Designing a minibinder against an ancillary SecYEG translocon subunit

The target, all or part of an ancillary SecYEG translocon subunit from Rhodospirillales: MADIFQEVEEDLKRERVEVLWKKYGKWAIGAAVLVVAATAGFQGWESYKSTVQAEKSATFASALELTQVGKVDEATARLTSLAEDDDGYGTLARFERARLLVESGDTAAAVQIWDEVAASNPPLTPLKDVAALLAAMHLVESGDIADVKQRLASLAVANGAFRYSAIELQAIVALREGDNSAAKTLFQQLVDEADTPNGIKSRSSQILESLAE

The starting binder, a helical chain of 75 residues: MSDPDDVRDVVRELIEEAKDQGLDEFAEVLEDFLDELDEEFPEDDPFGEARFKNGIRGLFGRLIDELADAFDDDD

Here is the predicted structure of the unmutated complex.
Amino acid sequence: MADIFQEVEEDLKRERVEVLWKKYGKWAIGAAVLVVAATAGFQGWESYKSTVQAEKSATFASALELTQVGKVDEATARLTSLAEDDDGYGTLARFERARLLVESGDTAAAVQIWDEVAASNPPLTPLKDVAALLAAMHLVESGDIADVKQRLASLAVANGAFRYSAIELQAIVALREGDNSAAKTLFQQLVDEADTPNGIKSRSSQILESLAE
Amino acid sequence: MSDPDDVRDVVRELIEEAKDQGLDEFAEVLEDFLDELDEEFPEDDPFGEARFKNGIRGLFGRLIDELADAFDDDD
């Protein structure tokens, strides 16, 4: 009784599998081939990306090593190649190129690079704000004072990443212009605002004390 | 010592150095940069070489020194 029912059930199951295989087998094989091809294509693309990133990583590290031993021209060639791309290594390469330009005395070219980073939409978004700050800082020494003040005003906006650093630079610029009254106002603002970071607040307090004589 | 030696630990060291230098806003920018590293440089990336990590340390270490000098005015 149970043996016969079990044999019939197994035969029916086998027959249904055979019918399905005959009807859909070529489509099942086609689907499997497509899955394998898509998987191989995806893996080939991932392997290519991994190789390119490894080459860029090695190139970036090589450029920094060359800088450390004074081979600036060779370092610049590698950094220029990396900077052709709008990816993370390209952004890091632009920063290192700008630093090398400052060291060679070409601050104007360095500021141009920082301005390009700040105006772009790079993958390492926090570095946009760093670029804008570095450009303003280097122009404090050598640039047009009206341009510097405009740049610092743009950085000092509410919720800006470098709001308080920009206000501190505004106060330093005021001191360098001999406007101690404007500088005292700005340093006092930094001390009084609750959100001013402790490092900036401490420096501002010290300068305020020295200005009081 | 030398462990852990991934790039994220290097950035965490740089964040602490920026805080020690009184560069609190730059330290927060570095924290945001650390959060973006996984999107640009995935953790299973073969780029965790000692040379790359030392390169990142050198680049941002010099930026920290430059920023600290800008705000540490010697009268």
């Amino acid at each position: 009784m149970a043996d016969i029912f079990q044999e019939v059930e197994e035969d029916l199951k086998r027959e249904r599998v055979e019918v399905l295989w005959k009807k859909y087998g070529k489509w099942a094989i086609g689907a499997a081939v497509l899955v394998v091809a898509a998987t191989a294509g995806f893996q080939g693309w991932e392997s290519y990306k991994s190789t390119v990133q490894a080459e860029k990583s090695a190139t970036f590290a090589s450029a920094l090593e060359l800088t450390q031993v004074g081979k600036v021209d060779e370092a610049t060639a590698r950094l220029t190649s990396l900077a052709e791309d709008d990816d993370g290594y390209g952004t890091l390469a632009r920063f290192e190129r700008a630093r090398l330009l400052v060291e060679s005395g070409d601050t104007a070219a360095a500021v141009q690079i920082w301005d390009e980073v700040a105006a772009s939409n790079p993958p390492l978004t926090p570095l946009k704000d760093v670029a804008a700050l570095l450009a303003a800082m280097h122009l404090v020494e050598s640039g047009d004072i009206a341009d510097v003040k405009q740049r610092l005003a743009s950085l000092a906006v509410a919720n800006g990443a470098f709001r308080y650093s920009a206000i501190e630079l505004q106060a330093i610029v005021a001191l360098r212009e001999g406007d101690n009254s404007a500088a005292k106002t700005l340093f006092q603002q930094l001390v009084d605002e609750a959100d001013t970071p402790n490092g900036i607040k401490s420096r501002s307090s010290q300068i305020l004390e020295s200005l009081a004589e | 010592m030398s462990d852990p030696d991934d790039v994220r630990d290097v950035v965490r060291e740089l964040i602490e150095e920026a805080k020690d230098q009184g560069l609190d806003e730059f330290a927060e920018v570095l924290e945001d940069f650390l959060d973006e590293l996984d999107e640009e440089f995935p953790e299973d990336d073969p780029f965790g070489e000692a040379r790359f990590k030392n390169g990142i340390r050198g680049l941002f270490g010099r930026l920290i020194d430059e920023l600290a000098d800008a705000f540490d005015d010697d009268d």

The site spans several target helices and their connecting loops. It offers nonpolar side chains such as Tyr89, Leu92, Leu124 and Phe162, charged ones such as Glu96, Arg99 and Arg203, and exposed backbone at Arg163 to Ser165. The binder meets it mainly with its second and third helices. Every structure and every change in binding here is computed, not measured. Each variant is built on the running best and compared with it.

1. Is predicted binding stronger or weaker with p.Asp32Glu/p.Gly48Gln? Stronger. In the binder's second helix, Glu32 rests on target Pro126 as aspartate did. In the third, Gln48 brushes target Ser57 and Ala58, where glycine made no lasting contact. These contacts explain little, though both new residues generally suit a helix better. Both are carried forward.

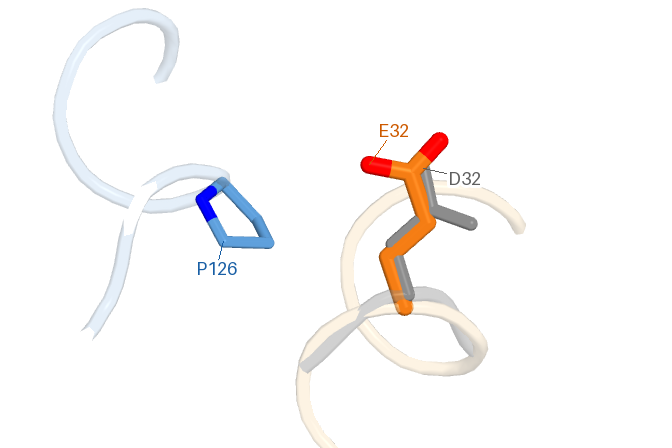
The p.Asp32Glu substitution beside target Pro126, with the old side chain gray, the new one orange and target residues blue. Dashes in these pictures mark polar contacts in a single prediction; only those that persist from model to model count as bonds in the text.

2. Would p.Gly22Asp/p.Glu25Met strengthen the binder's grip? No, the predicted grip is far weaker. Binder Glu25 hydrogen-bonds to the backbone of target Arg163, Tyr164 and Ser165, and to the serine's side chain. Methionine packs there but makes none of these bonds, while loop residue 22 loses its backbone bond to target Arg203. A carboxylate suits exposed backbone at the start of a helix, so its removal is a plausible cause.

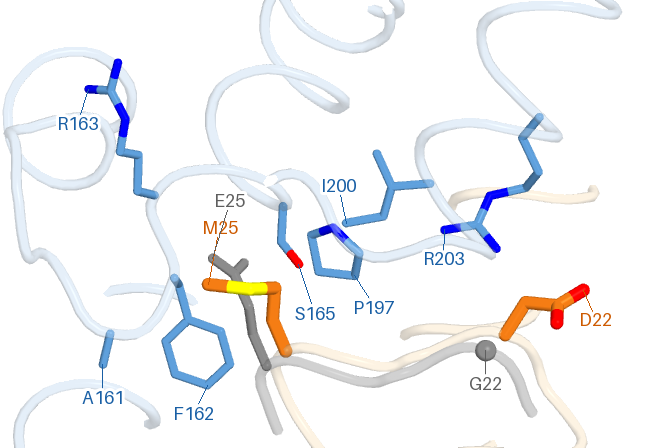
The p.Gly22Asp/p.Glu25Met substitutions near target Phe162, Arg163, Ser165 and Arg203.

3. Would you expect p.Glu36Phe/p.Phe41Val to destabilise the complex? Yes, it is predicted to be much less stable. Binder Phe36 lies on target Pro123 and Leu124, giving up glutamate's bond to the Thr125 backbone. In the binder's loop, Phe41 covers target Gly88, Tyr89, Leu92 and Leu124, whereas valine holds none of them, probably because it is too short.

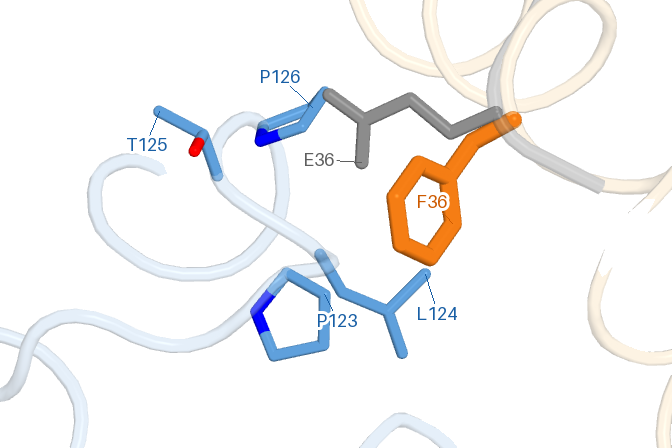
The p.Glu36Phe substitution beside target Pro123, Leu124, Thr125 and Pro126.

4. Which word fits p.Asp24Leu/p.Glu25Ile/p.Arg62Ala, stronger or weaker? Far weaker, by prediction, with no reliable placement on the target. The substitutions remove the side chains that bond binder Asp24 to target Gly199, Glu25 to the Arg163 to Ser165 backbone, and Arg62 to target Glu96. Nonpolar groups cannot replace those bonds, but the blame cannot be divided.

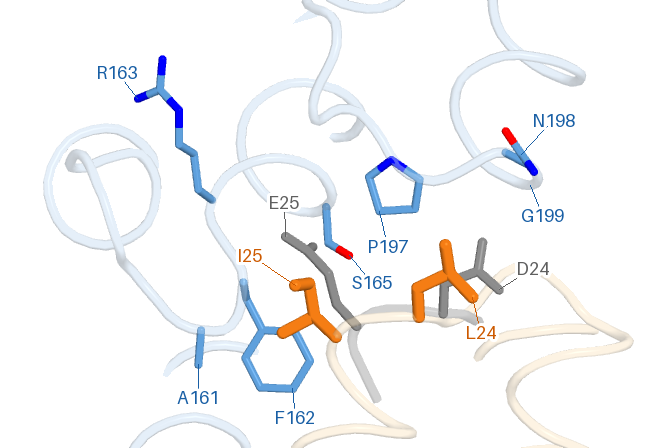
The p.Asp24Leu/p.Glu25Ile substitutions, laid onto the earlier design's pose, near target Phe162, Ser165, Pro197 and Gly199.

5. Does p.Glu40Trp/p.Ala70Ile tighten the hold? No, it is predicted to loosen it. Binder Trp40 keeps glutamate's contacts with target Pro123 and Leu124 and adds Gly88, while Ile70 meets target Met137 as alanine did. Binder Phe41, however, loses target Leu124, so the bulky indole may be crowding its neighbour.

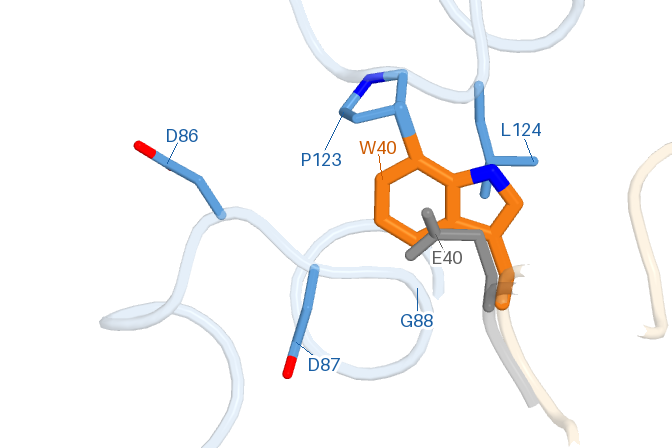
The p.Glu40Trp substitution beside target Gly88, Pro123 and Leu124.

6. Should p.Gly55Val/p.Arg62Asp destabilise the complex? Yes, the prediction is a less stable complex. In the binder's third helix, Val55 packs against target Phe60 and Leu64, which glycine only grazes. Asp62 trades arginine's salt bridge with target Glu96 for one with Arg99. That looks like a fair exchange, but it may put like charges near each other at Glu96, and neither new residue favors a helix.

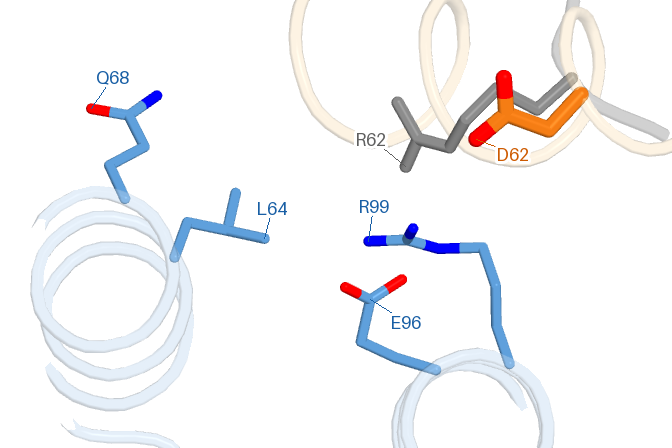
The p.Arg62Asp substitution near target Glu96 and Arg99.

7. Stronger or weaker for p.Glu43Pro/p.Phe71Leu? Predicted binding is weaker. Binder Phe71, late in the third helix, spans target Ser165, Glu168, Leu169 and Arg203; leucine reaches only Glu168 and Leu169. Pro43 drops the loop's faint contacts with target Gln53, Ala54 and Ser57. Losing the broad ring seems the likelier cost, though proline also restricts the loop.

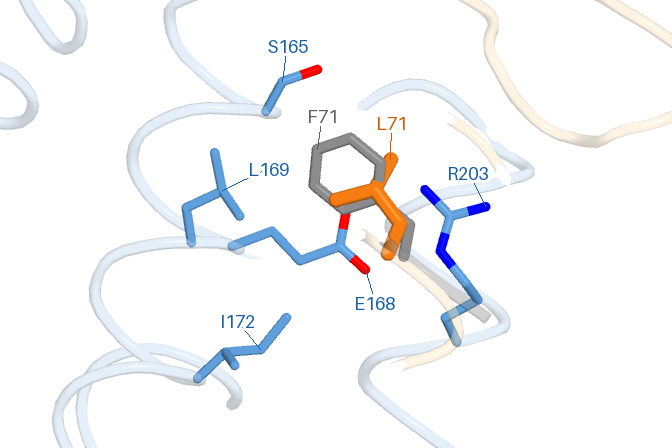
The p.Phe71Leu substitution among target Ser165, Glu168, Leu169 and Arg203.

8. Would p.Phe60Leu/p.Leu67Ile improve the grip? No, predicted binding stays roughly where it was. Binder Leu60 loses phenylalanine's contacts with target Leu92 and Leu127, but Ile67 adds target Leu133 to Met137, and binder Phe33 picks up Leu127. Losses and gains on this nonpolar surface may cancel. The running best is unchanged.

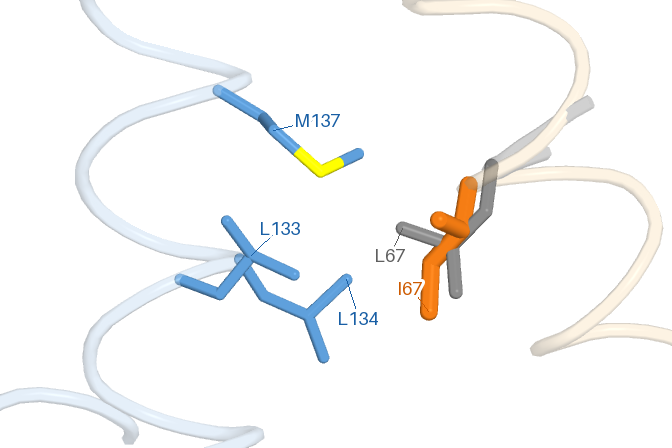
The p.Leu67Ile substitution beside target Leu133, Leu134 and Met137.

9. Would you expect p.Glu25Arg/p.Glu43Lys/p.Leu59Ala to unsettle the complex? Yes, severely: the prediction finds no dependable binding position. Arginine at binder position 25 brings a positive donor to target backbone that suits a negative acceptor. Ala59 removes most of the side chain that lay on target Leu92, and Lys43 reverses a charge at the interface's edge. The first two are the likelier culprits.

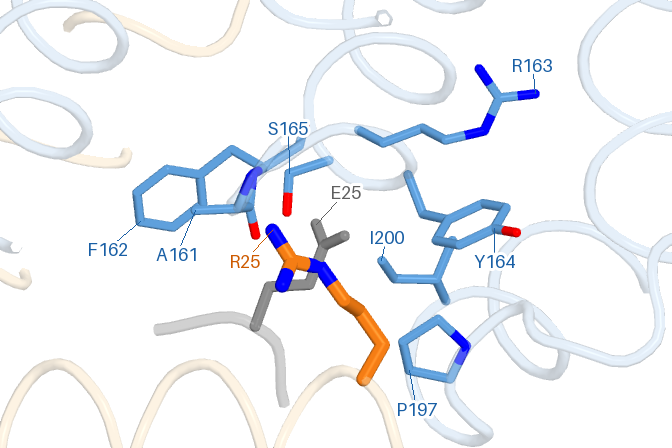
The p.Glu25Arg substitution, laid onto the earlier design's pose, near target Phe162, Arg163, Tyr164 and Ser165.

10. Is binding stronger or weaker with p.Phe52Tyr/p.Leu59Lys? Much weaker in the prediction, and the binder shifts on the target. Binder Tyr52 leaves target Tyr89 and hydrogen-bonds to Ser57 and Ala61. Lys59 abandons target Leu92 for a salt bridge with Glu96, close to the like-charged Arg99, and binder Phe60 loses target Leu92 and Leu127. The new polar bonds apparently cannot repay the lost nonpolar packing.

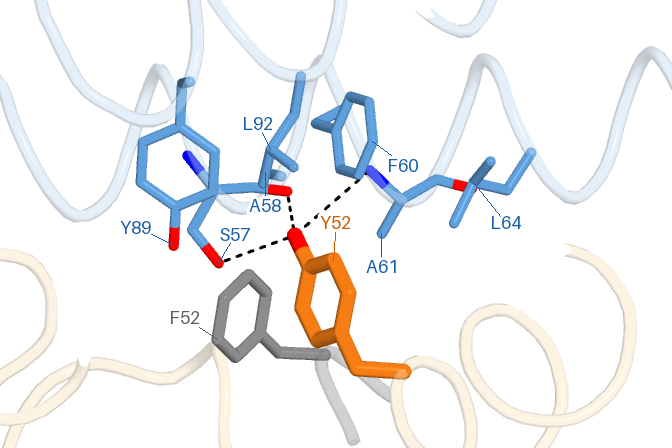
The p.Phe52Tyr substitution among target Ser57, Phe60, Ala61 and Tyr89.

11. Would p.Glu43Thr/p.Gly55Ile/p.Asp65Glu strengthen the grip? Yes, it is predicted to. Binder Ile55 packs on target Phe60 and Leu64, filling space that glycine leaves open, and binder Arg51 gains hydrogen bonds to target Ala54 and Ser57. Thr43 and Glu65 have no lasting target contact. Isoleucine is a tempting explanation, but valine made the same contacts in variant 6, which fared worse with a different companion substitution. All three join the running best.

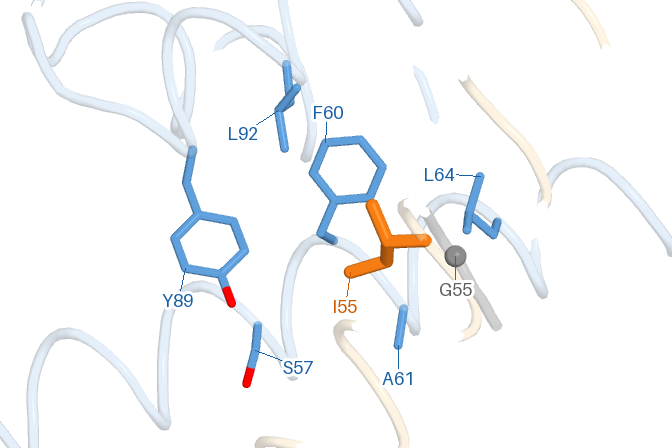
The p.Gly55Ile substitution beside target Phe60 and Leu64.

12. Is p.Gly22Glu/p.Phe26Ser/p.Phe33Met likely to destabilise the complex? Yes, predicted stability falls sharply. Binder Glu22 keeps the backbone bond to target Arg203 and adds a salt bridge, while Met33 moves from target Leu124 to Pro126 and Leu127. Binder Phe26 packs against target Val130 and Phe162, but serine only skims Phe162. The resulting gap probably outweighs the new charge pair.

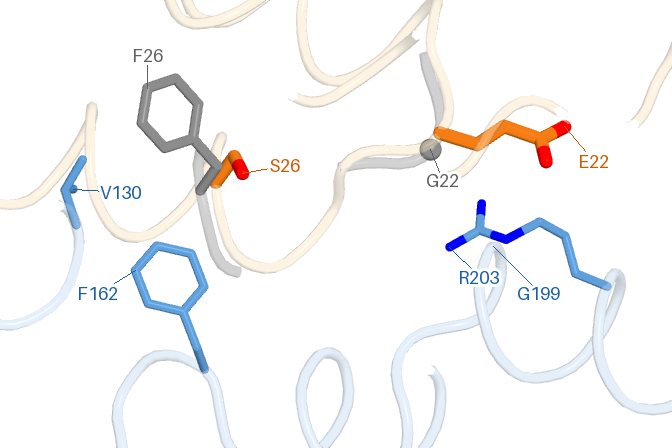
The p.Gly22Glu/p.Phe26Ser substitutions near target Val130, Phe162, Gly199 and Arg203.

13. And p.Glu36Leu/p.Phe52Leu, stronger or weaker? Stronger, as modelled. In the running best, binder Glu36 packs only on target Pro126; leucine covers Leu124 as well, a natural match for this nonpolar stretch. Binder Leu52 keeps phenylalanine's contact with target Tyr89, and binder Pro42 now meets target Gln53. Either substitution could be responsible, and both are carried forward.

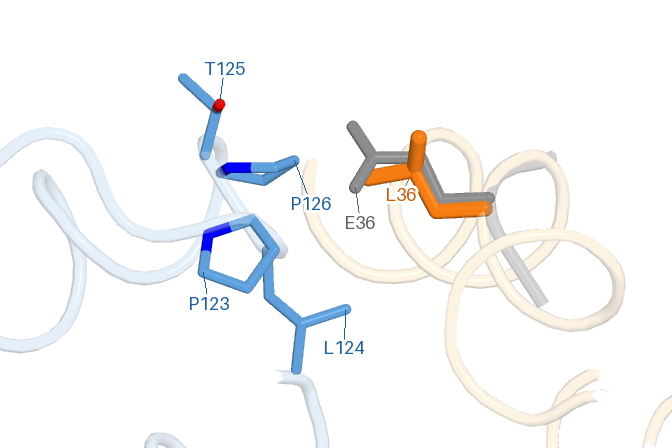
The p.Glu36Leu substitution beside target Leu124, Thr125 and Pro126.

14. Does p.Asp24Asn/p.Arg51Lys/p.Asp73Leu firm up the grip? No, predicted binding is about the same. Binder Asn24 preserves the contacts with target Pro197 and Gly199, suggesting that the bond there needs no charge. Lys51 still packs on target Ser57, Ala58 and Ala61 but loses arginine's hydrogen bonds. Leu73, in the binder's tail, newly reaches target Ile172 and Ile207, perhaps offsetting that loss. None is kept.

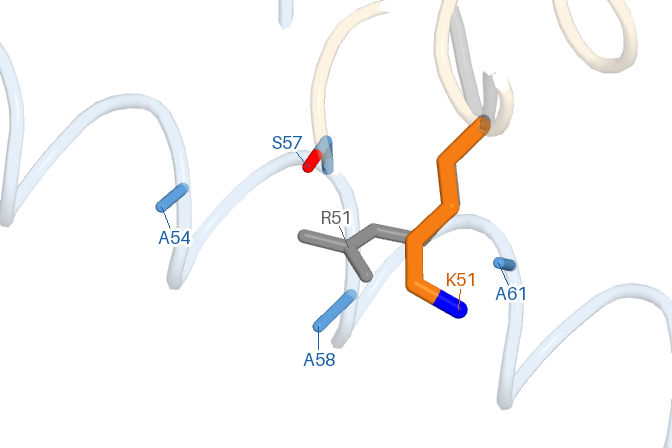
The p.Arg51Lys substitution beside target Ala54, Ser57, Ala58 and Ala61.

15. Would you expect p.Glu25Asn/p.Phe26Val/p.Phe41His to destabilise the complex? Yes, greatly, and the predicted placement becomes unreliable. Asparagine is shorter than binder Glu25 and uncharged, so it probably cannot hold the target backbone in the same way. Val26 offers less surface to target Val130 and Phe162, and His41 brings a polar ring to the patch around target Tyr89. Any of these could matter.

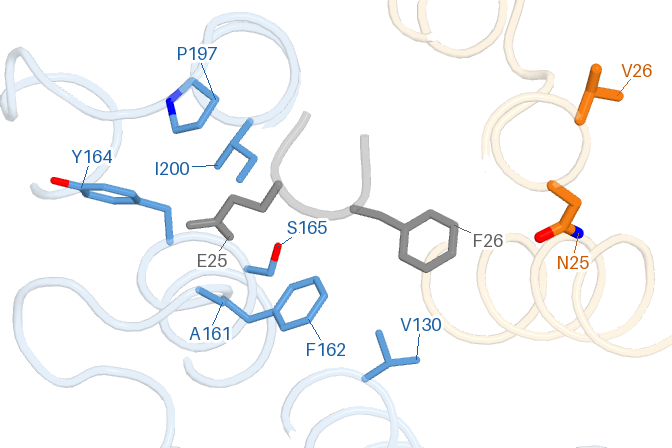
The p.Glu25Asn/p.Phe26Val substitutions, laid onto the earlier design's pose, near target Val130, Phe162, Tyr164 and Ser165.

16. Which is it for p.Phe26Tyr/p.Glu66Tyr/p.Asp75Gly, stronger or weaker? Neither; predicted binding is about equal. Binder Tyr26 keeps the ring's contacts with target Val130 and Phe162. Tyr66 exchanges a hydrogen bond to target His138 for packing on Leu134, Met137 and His138, while binder Ala70 loses Met137. The binder's last residue stays clear of the target. The running best stands.

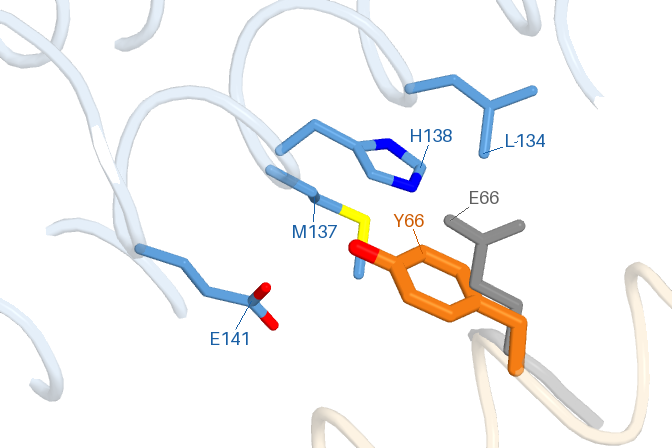
The p.Glu66Tyr substitution beside target Leu134, Met137 and His138.

17. Would p.Glu40Met/p.Glu66Tyr strengthen the hold? No, the predicted hold hardly changes. Binder Met40 lies on target Pro123 and Leu124 just as glutamate does, so charge seems unimportant there. Tyr66 again swaps the target His138 bond for packing, and binder Ala70 again loses target Met137, apparently an even trade. Neither substitution is kept.

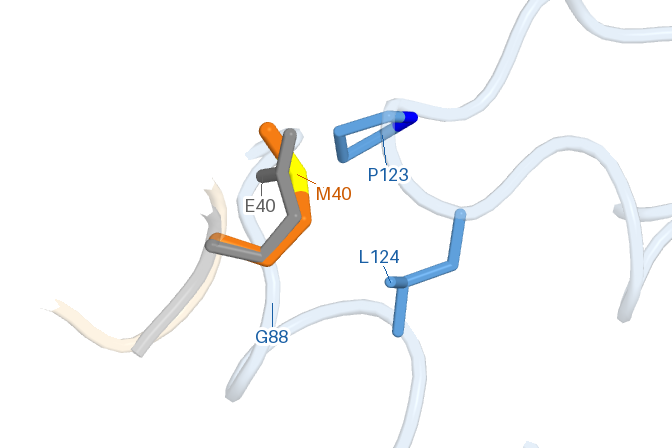
The p.Glu40Met substitution near target Gly88, Pro123 and Leu124.

The best design overall is variant 13, carrying p.Asp32Glu/p.Glu36Leu/p.Glu43Thr/p.Gly48Gln/p.Phe52Leu/p.Gly55Ile/p.Asp65Glu. It is predicted to bind far better than the starting design, with a confidently modelled interface.

Its sequence: MSDPDDVRDVVRELIEEAKDQGLDEFAEVLEEFLDLLDEEFPTDDPFQEARLKNIIRGLFGRLIEELADAFDDDD

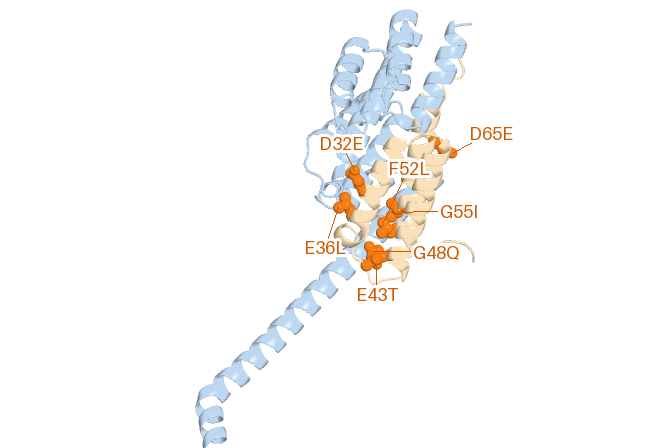
The final complex, with the target pale blue, the binder pale orange and side chains that differ from the start as orange spheres.

What, then, does this target want? Every variant combines substitutions, so each lesson is an inference. The predictions favor glutamate at binder position 25, bonded to the target backbone at Arg163 to Ser165; every variant replacing it fares far worse. Beside it, they favor a small hydrogen-bonding side chain at 24 and an aromatic ring at 26, against target Val130 and Phe162.

They also favor broad nonpolar coverage: binder Phe41 and Leu59 around target Leu92, Leu36 on target Leu124 and Pro126, Leu52 on target Tyr89, Ile55 on target Phe60, and Phe71 across target Ser165 to Leu169. Arginine is preferred at binder position 62, facing target Glu96. Binder positions 40 and 66 look more forgiving, accepting methionine and tyrosine respectively.

The predictions argue against shrinking binder Phe26, Phe41 or Phe71, putting a charge at 59, or adding bulk at 40 and 70 together. A new salt bridge does not appear to make up for lost nonpolar packing.